The target was the DprA winged helix domain-containing protein.

Target sequence: MKIPSKVNSFSDSVIALFAPILEKLEERDMTPHELLEATRTKVSEISIFLDALDCLYKLGQIEIPDGTEVLHYVKADNMREV

Starting antibody Fv, numbered sequentially along each chain: VH: QVQLVQSGAEVKKPGASVKVSCKASGYTFTDYYMHWVRQAPGQGLEWMGYIDAEDGETSYHQNFKDRVTMTRDTSISTAYMELSRLRSDDTAVYYCAREGTDEYYFIGMDIWGQGTTVTVSS VL: DIVMSQSPSSLSASVGDRVTITCKSSQSPGNYIAKLKLLAWYQQKPGKSPKLLIYWTFVLQSGVPDRFSGSGSGTDFTLTISSLQPEDFATYYCQQDRDYLTFGQGTKLEIK

Predicted structure:
């Protein structure tokens, strides 16, 4: 299956979602669907929301804890607590 | 309004070939991939391959790559699937299905043809 | 090839029931977020073409009632019908798009 790239045409919109997403995950871990609903007013397109999650995951800012379906915010000071 | 209309039922003998057509209407044919999926009686869905309607590039499932040919004619918005060296276990309903897209993203097969029954019997 | 294993292969349920169908990919988890964008669910009634219900794991296709929902990550994915209606009796298929399109074997949902 061919998956087109949208990186250059949506980069500013994707980055704008980082803070709203991380703010909600700072409150609690959420599934992607719960997170979408919690940030819905900031999300113009679901594809941009999924791109933002992908970027945050690749940057190491969020993770999916083993055995769960939830996203977890990986903060710099969380490493000190391990 | 958006639809895919397939050619009619076919009865074939083992060793023959069949060519099924799929005419698109209500959308820009060349903007989408067209998939072919078959379903044997009482069985599940089996993906066969796709064609990029824009440039004619194809990708076939390994089980079919030696026997299937997918083509299109952009002047009449029509995709074709030809399956050669037919066997009795090729008896199935054959579907064309458009791959949906959000400009650059795949969203699954959002529009399906009505299906074409191909019966292969000796 | 990636194998998509659906469970159960069939079930009987009553109108109003909550129904859960699962789909498991044979491929190891990798980029979990990228896999969210690859999974779809379809409904097929006897004698009819399949109909897309859900794409990107949890996004409802236009016109699909919100009693349908999807979830999952990695290799385990779930379709849920929160309150079964008479028109929901059908066969359901999952599909993952990685190297080649792969359908699950289907789950037939019958009226009890």
């Amino acid at each position: 299956m061919k998956i087109p790239s949208k990186v250059n045409s949506f980069s500013d919109s994707v980055i704008a979602l980082f803070a709203p997403i991380l703010e909600k995950l700072e409150e609690r871990d959420m599934t992607p669907h719960e997170l979408l609903e919690a940030t819905r007013t900031k999300v113009s397109e679901i594809s941009i929301f999924l791109d933002a999650l992908d970027c945050l995951y690749k940057l190491g800012q969020i993770e999916i804890p083993d055995g769960t379906e939830v996203l977890h915010y990986v903060k710099a000071d969380n490493m000190r607590e391990v | 309004q958006v639809q895919l209309v397939q050619s009619g039922a076919e009865v074939k003998k083992p060793g023959a070939s069949v060519k099924v057509s799929c005419k698109a209407s209500g959308y820009t044919f060349t903007d989408y991939y067209m998939h072919w999926v078959r379903q044997a009686p009482g069985q599940g869905l089996e993906w066969m391959g796709y064609i990029d309607a824009e440039d004619g590039e194809t990708s076939y499932h390994q089980n079919f790559k030696d026997r299937v040919t997918m083509t299109r004619d952009t002047s009449i918005s029509t995709a074709y699937m030809e399956l050669s060296r037919l066997r009795s276990d090729d008896t199935a309903v054959y579907y064309c299905a458009r791959e949906g897209t959000d400009e650059y993203y795949f969203i699954g097969m959002d529009i399906w043809g009505q299906g074409t029954t191909v019966t292969v019997s000796s | 090839d990636i194998v998509m294993s659906q469970s159960p292969s069939s079930l009987s349920a009553s109108v109003g029931d909550r129904v859960t169908i699962t789909c498991k990919s044979s491929q190891s988890p990798g980029n979990y977020i990228a896999k969210l964008k690859l999974l779809a669910w379809y409904q097929q009634k006897p004698g009819k073409s399949p109909k897309l219900l859900i794409y990107w794991t949890f996004v409802l296709q236009s016109g699909v009632p919100d009693r349908f929902s999807g979830s999952g990550s990695g290799t385990d994915f779930t379709l849920t019908i929160s309150s079964l209606q008479p028109e929901d009796f059908a066969t359901y298929y999952c599909q993952q798009d990685r190297d080649y399109l792969t359908f699950g074997q289907g789950t037939k949902l019958e009226i009890k």

All structures and effects on binding described here are a prediction model's presumably sensible guesses, and none was measured.

## Round 1: heavy-chain 106

Tyrosine in place of heavy-chain Phe106 left predicted affinity about the same. In CDR-H3, the phenylalanine had made no consistent contact, and the hydroxyl-bearing ring only grazed target Met1 and Lys2. The starting design remained the parent, the best variant so far and the basis for the next round.

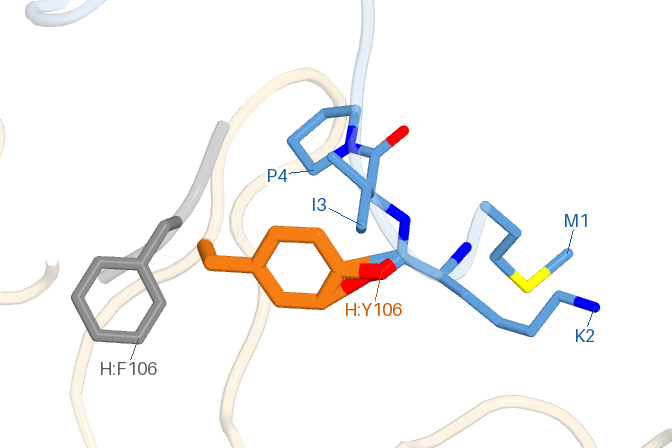
Tyrosine (orange) in place of heavy-chain Phe106 (gray), with target Met1 to Pro4 (blue). In every panel, a dashed line is a polar contact in that particular model; a bond that most other predictions lack is treated as absent in the text.

## Round 2: CDR-H3 and CDR-L1

Tryptophan in place of heavy-chain Tyr105, methionine in place of heavy-chain Phe106 and arginine in place of light-chain Ala34 made no appreciable difference to predicted affinity. Trp105 preserved the contact with target Ser47 and the hydrogen bond to Asp51, but lost Lys6. Met106 rested on target Met1, while Arg34, like the alanine, only brushed target Asp54.

Nearby, heavy-chain Tyr104 reached target Phe10, and heavy-chain Glu103 approached the similarly negative target Glu45. Gains and losses may have cancelled, and the parent was kept.

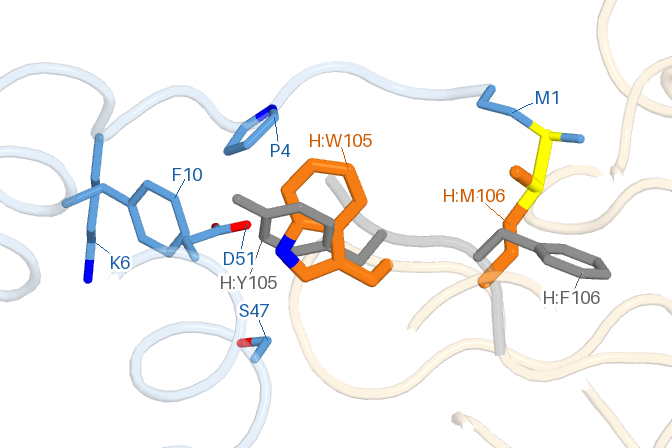
Tryptophan and methionine in place of heavy-chain Tyr105 and Phe106, with target Met1, Lys6, Ser47 and Asp51.

## Round 3: light-chain 36

With phenylalanine in place of light-chain Leu36, the design was expected to be a weaker binder. Either side chain at this CDR-L1 position lay against target Pro32. The ring found no new partner, but the contacts did not explain the decline. Leucine stayed.

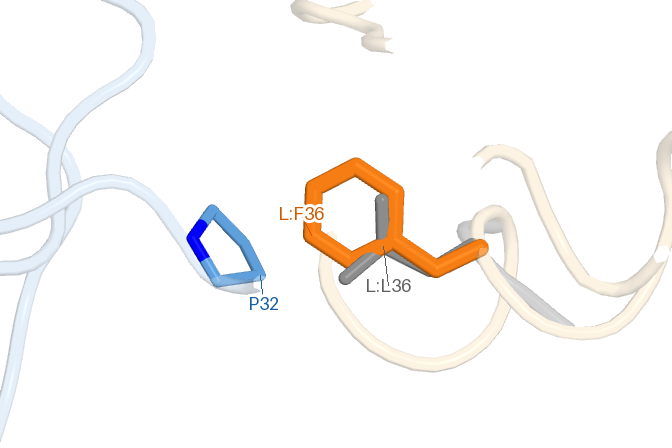
Phenylalanine in place of light-chain Leu36, with target Pro32.

## Round 4: heavy-chain 104

The modelled interface was about as good with valine in place of heavy-chain Tyr104. This CDR-H3 tyrosine had leaned on target Lys6, whereas the shorter valine only skimmed target Met1 and Lys2. The ring's contact therefore seemed to contribute little. The mutation was not carried forward.

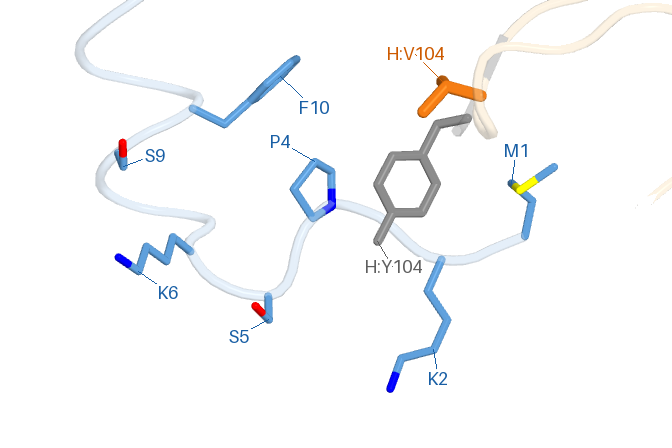
Valine in place of heavy-chain Tyr104, with target Met1, Lys2 and Lys6.

## Round 5: CDR-L1 and CDR-L3

The light chain received valine in place of Gly30, tryptophan in place of Ile33 and threonine in place of Asp99, and predicted affinity was far lower. In the parent, Ile33 had nestled among target Leu53, Asp54, Tyr57 and Ile64. Gly30 had hardly reached target Tyr57, and Asp99 had no regular partner.

The variant could not be placed reliably on the target, so its contacts were unknown. Tryptophan may have been too bulky for the isoleucine's site, though the combination could not establish that. All three mutations were dropped.

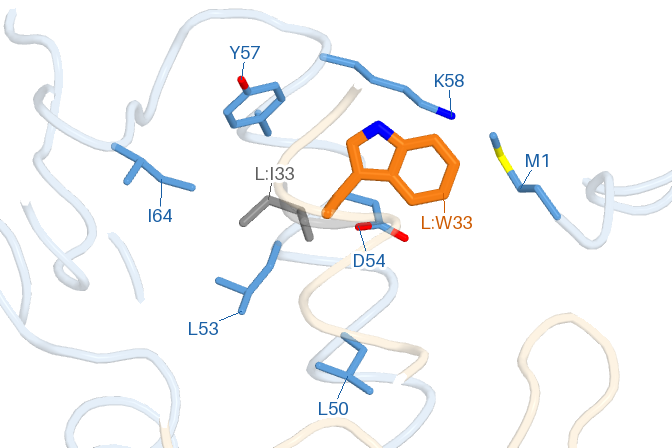
Tryptophan in place of light-chain Ile33, with target Leu53, Asp54, Tyr57 and Ile64.

## Round 6: CDR-H2, CDR-H3 and CDR-L1

Arginine in place of heavy-chain Asp52, aspartate in place of heavy-chain Glu103 and tyrosine in place of light-chain Ile33 gave a lower predicted affinity. The binding arrangement was again too uncertain to interpret. Of the replaced residues, only Ile33 had consistently touched the target, making it the likeliest source of the loss, although the heavy-chain mutations could have contributed. The parent stood.

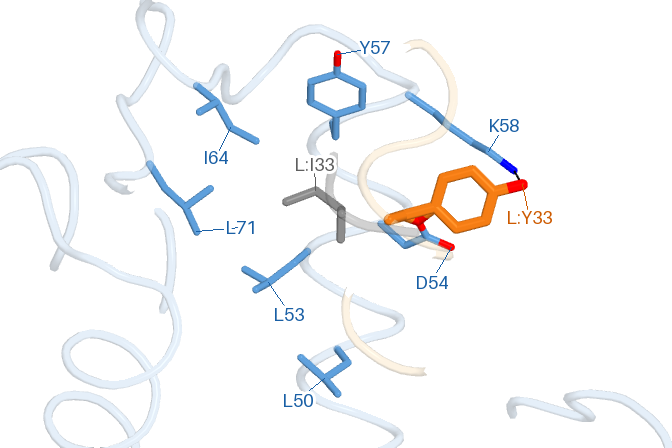
Tyrosine in place of light-chain Ile33, with target Leu53, Tyr57, Ile64 and Leu71.

## Round 7: heavy-chain 33

Asparagine in place of heavy-chain Tyr33 was expected to bind about as well as the parent. Neither residue at this CDR-H1 position held a lasting target contact. A hydrogen bond from light-chain Ser73 to the backbone of target Thr68 disappeared without evident cost. Tyrosine was retained.

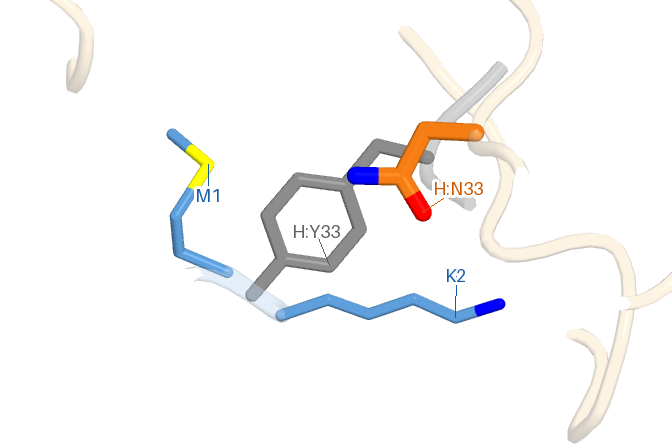
Asparagine in place of heavy-chain Tyr33, with target Met1 and Lys2.

## Round 8: light-chain 37

With arginine in place of light-chain Lys37, the modelled interface improved. The CDR-L1 lysine had lain against target Leu50 and formed salt bridges with Asp51 and Asp54. Arginine kept Leu50 and the Asp51 bridge, gave up Asp54, and added a hydrogen bond to the backbone of target Ser47. Heavy-chain Tyr105 also lost its packing against Asp51.

Arginine's broad guanidinium group can donate hydrogen bonds in several directions, which probably suited a site offering both a carboxylate and a backbone carbonyl. This variant became the parent.

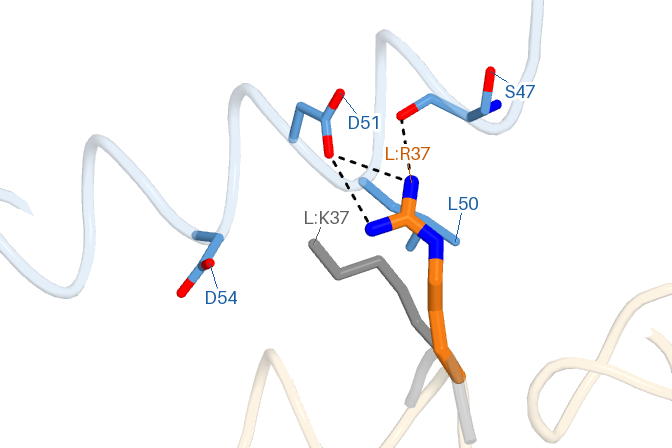
Arginine in place of light-chain Lys37, with target Ser47, Leu50, Asp51 and Asp54.

## Round 9: CDR-H2, CDR-H3 and CDR-L3

Tryptophans in place of heavy-chain Glu54, heavy-chain Glu103 and light-chain Arg98 left predicted affinity essentially unchanged. Trp103 removed a negative charge near target Glu45, hydrogen-bonded to that residue, and spread across it and target Lys6, Phe10 and Ser47. Heavy-chain Tyr105 settled back against target Asp51.

However, Trp54 exchanged a salt bridge with target Lys2 for a faint touch on Met1, and position 98 stayed out of contact. The lost bridge may have offset the added packing. None of the three was adopted.

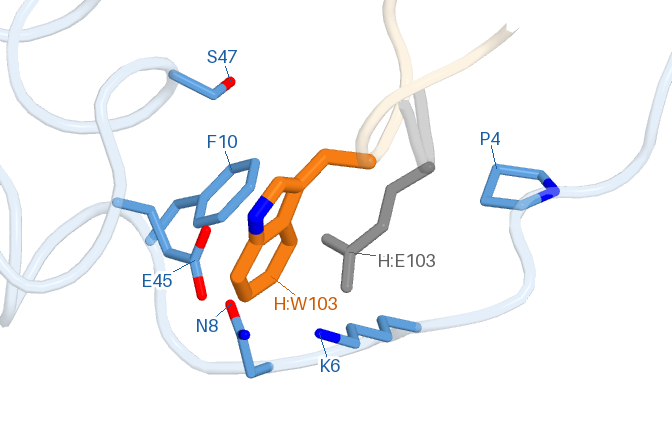
Tryptophan in place of heavy-chain Glu103, with target Lys6, Phe10, Glu45 and Ser47.

## Round 10: light-chain 38

Glutamate in place of light-chain Leu38 gave a higher predicted affinity. Neither side chain engaged the target consistently, so the contacts offered no explanation. An indirect effect on CDR-L1, which carried the adjacent Arg37, was possible. Glu38 was carried forward.

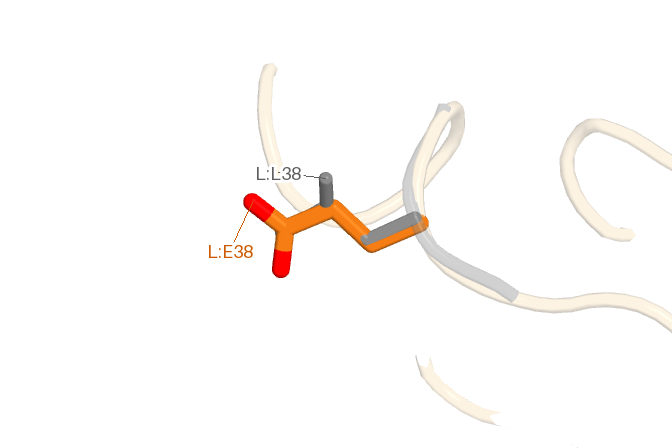
Glutamate in place of light-chain Leu38, with no target residue near enough to show.

## Round 11: heavy-chain 33

When leucine was put in place of heavy-chain Tyr33, the modelled interface neither improved nor deteriorated. In this parent the tyrosine had rested on target Lys2. Leucine lost that contact, while light-chain Ser71 gained a hydrogen bond to target Glu69. As in round 7, the ring appeared dispensable, but the parent was unchanged.

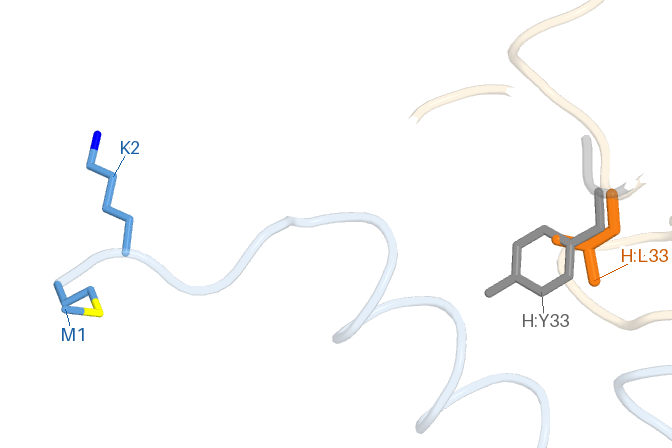
Leucine in place of heavy-chain Tyr33, with target Met1 and Lys2.

## Round 12: light-chain 32

The variant with proline in place of light-chain Tyr32 was expected to be a stronger binder. Tyrosine had met only target Ile64, whereas the compact proline ring fitted against both Ile64 and Tyr57. Proline also restricts the backbone, so it may have steadied CDR-L1 as well as matching this nonpolar surface more closely. Pro32 joined the parent.

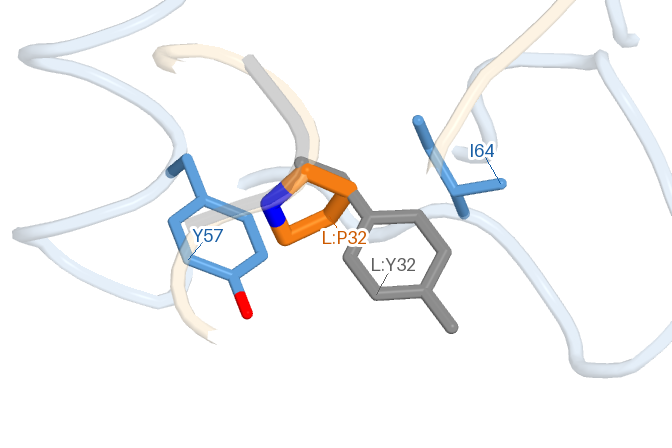
Proline in place of light-chain Tyr32, with target Tyr57 and Ile64.

## Round 13: light-chain 33

With tyrosine in place of light-chain Ile33, this time alone, the modelled interface deteriorated sharply. Tyrosine kept target Leu53, Tyr57 and Ile64, lost Asp54, reached Ile62 and Leu71, and hydrogen-bonded to the backbone of Glu63. Meanwhile, light-chain Arg37 and Ser73 lost their respective hydrogen bonds to target Ser47 and Thr68.

The larger ring probably gained its new partners by displacing the surrounding interface, a reading consistent with rounds 5 and 6. Isoleucine was kept.

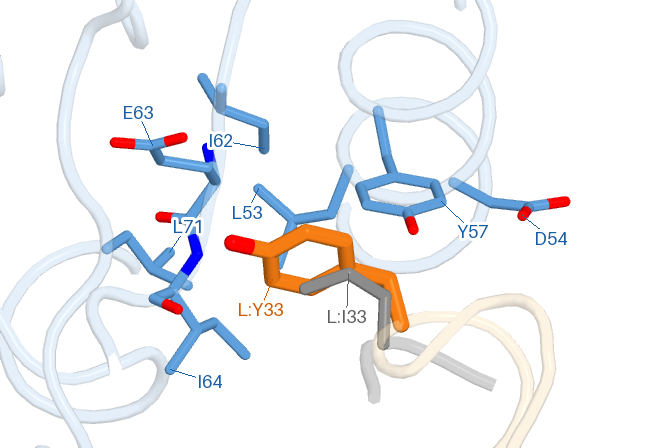
Tyrosine in place of light-chain Ile33, with target Leu53, Tyr57, Ile62, Glu63, Ile64 and Leu71.

## Round 14: CDR-H3 and CDR-L1

This round combined isoleucine in place of heavy-chain Gly100, valine in place of heavy-chain Thr101 and tyrosine in place of light-chain Leu36, and predicted affinity was higher. The heavy-chain positions had no stable target contact before or after. Tyr36 kept target Pro32 and extended to Leu50. Elsewhere, light-chain Ser71 gained a hydrogen bond to target Glu69, and light-chain Ile33 lost contact with target Ile64.

The added packing at position 36 may have helped, but it was not tested separately, and phenylalanine's result in round 3 suggested that a ring alone was insufficient. All three mutations entered the parent.

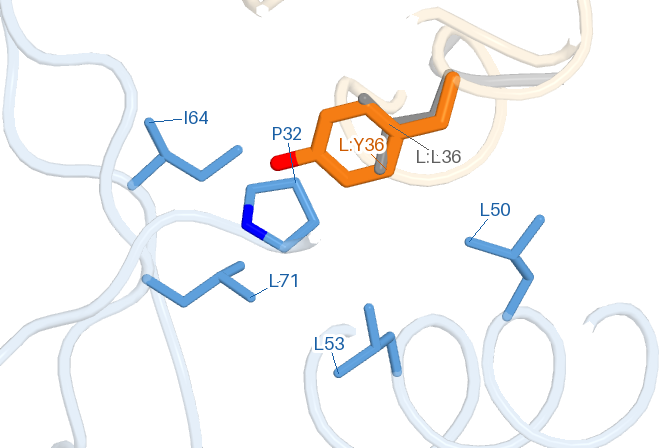
Tyrosine in place of light-chain Leu36, with target Pro32 and Leu50.

## Round 15: light-chain 31

Serine in place of light-chain Asn31 was expected to make a weaker binder. Both residues hydrogen-bonded from CDR-L1 to target Asp54, but only asparagine also lay against target Tyr57. Its longer amide side chain apparently served two purposes where serine served one. Asn31 remained.

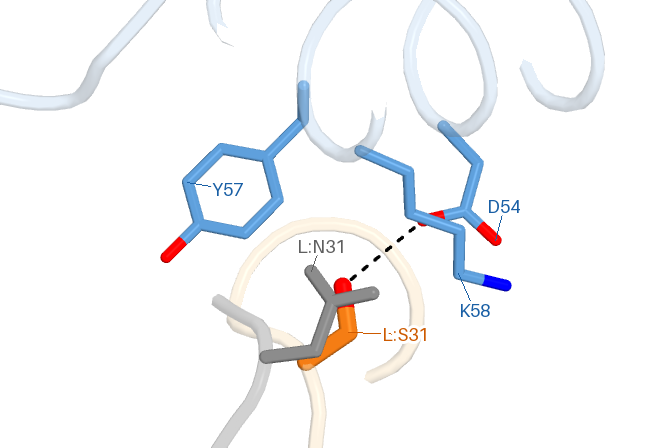
Serine in place of light-chain Asn31, with target Asp54, Tyr57 and Lys58.

## Round 16: heavy-chain 101

Restoring threonine in place of heavy-chain Val101 left predicted affinity about level. Neither of these similarly shaped CDR-H3 residues made a persistent target contact. The improvement in round 14 thus probably came from heavy-chain Ile100, light-chain Tyr36 or both. The parent kept valine.

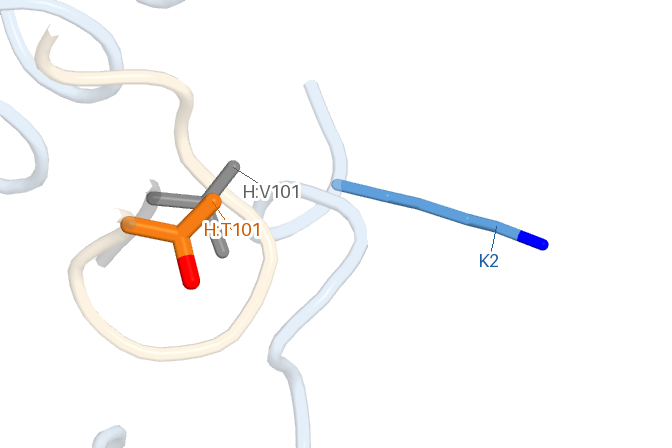
Threonine in place of heavy-chain Val101, with target Lys2.

## Round 17: light-chain 101

With isoleucine in place of light-chain Leu101, the modelled interface was no better or worse. This CDR-L3 position had no regular target partner with either isomer, and the mutation was set aside.

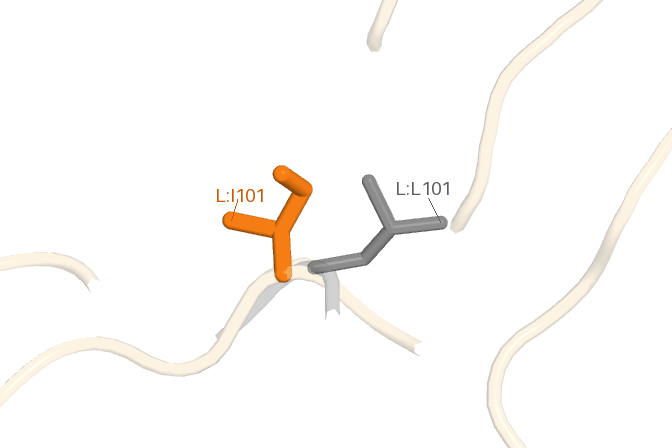
Isoleucine in place of light-chain Leu101, with no target residue near enough to show.

## The final design and what the predictions favored

The best design overall was the variant from round 14: VH: QVQLVQSGAEVKKPGASVKVSCKASGYTFTDYYMHWVRQAPGQGLEWMGYIDAEDGETSYHQNFKDRVTMTRDTSISTAYMELSRLRSDDTAVYYCAREIVDEYYFIGMDIWGQGTTVTVSS VL: DIVMSQSPSSLSASVGDRVTITCKSSQSPGNPIAKYRELAWYQQKPGKSPKLLIYWTFVLQSGVPDRFSGSGSGTDFTLTISSLQPEDFATYYCQQDRDYLTFGQGTKLEIK

It carried heavy-chain Ile100 and Val101 and light-chain Pro32, Tyr36, Arg37 and Glu38. Its interface was modelled with confidence, and it was expected to be a far stronger binder than the starting design.

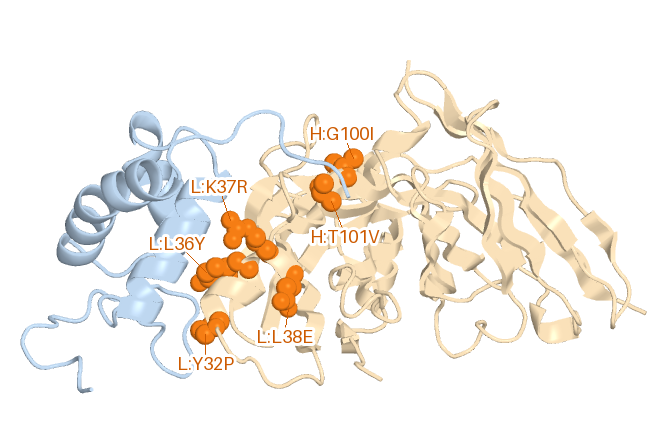
The final complex, with the target pale blue, the binder pale orange and side chains that differ from the start as orange spheres.

The light chain carried most of the modelled interface. Around target Leu53, Asp54, Tyr57 and Ile64, the predictions favored a close fit from CDR-L1: an amide at 31 that both hydrogen-bonded and packed, proline at 32 and a branched aliphatic isoleucine at 33. They preferred arginine to lysine at 37, facing target Ser47 and Asp51, and glutamate to leucine at 38, for no evident contact reason. Tyrosine at 36, over target Pro32 and Leu50, was supported only together with heavy-chain Ile100.

Light-chain Trp56, Phe58 and Val59 supplied nonpolar cover for target Pro32, His33, Ile46 and Leu50, while light-chain Ser71 and Ser73 hydrogen-bonded to target Glu69 and Thr68, although none of these five was varied. Heavy-chain position 105 offered target Asp51 an aromatic hydrogen-bond donor, and heavy-chain changes facing the target's N-terminus mattered little.

The predictions argued against large aromatic residues at light-chain 33, even when they added contacts, against shortening light-chain Asn31 to serine, and against phenylalanine as a lone change at light-chain 36.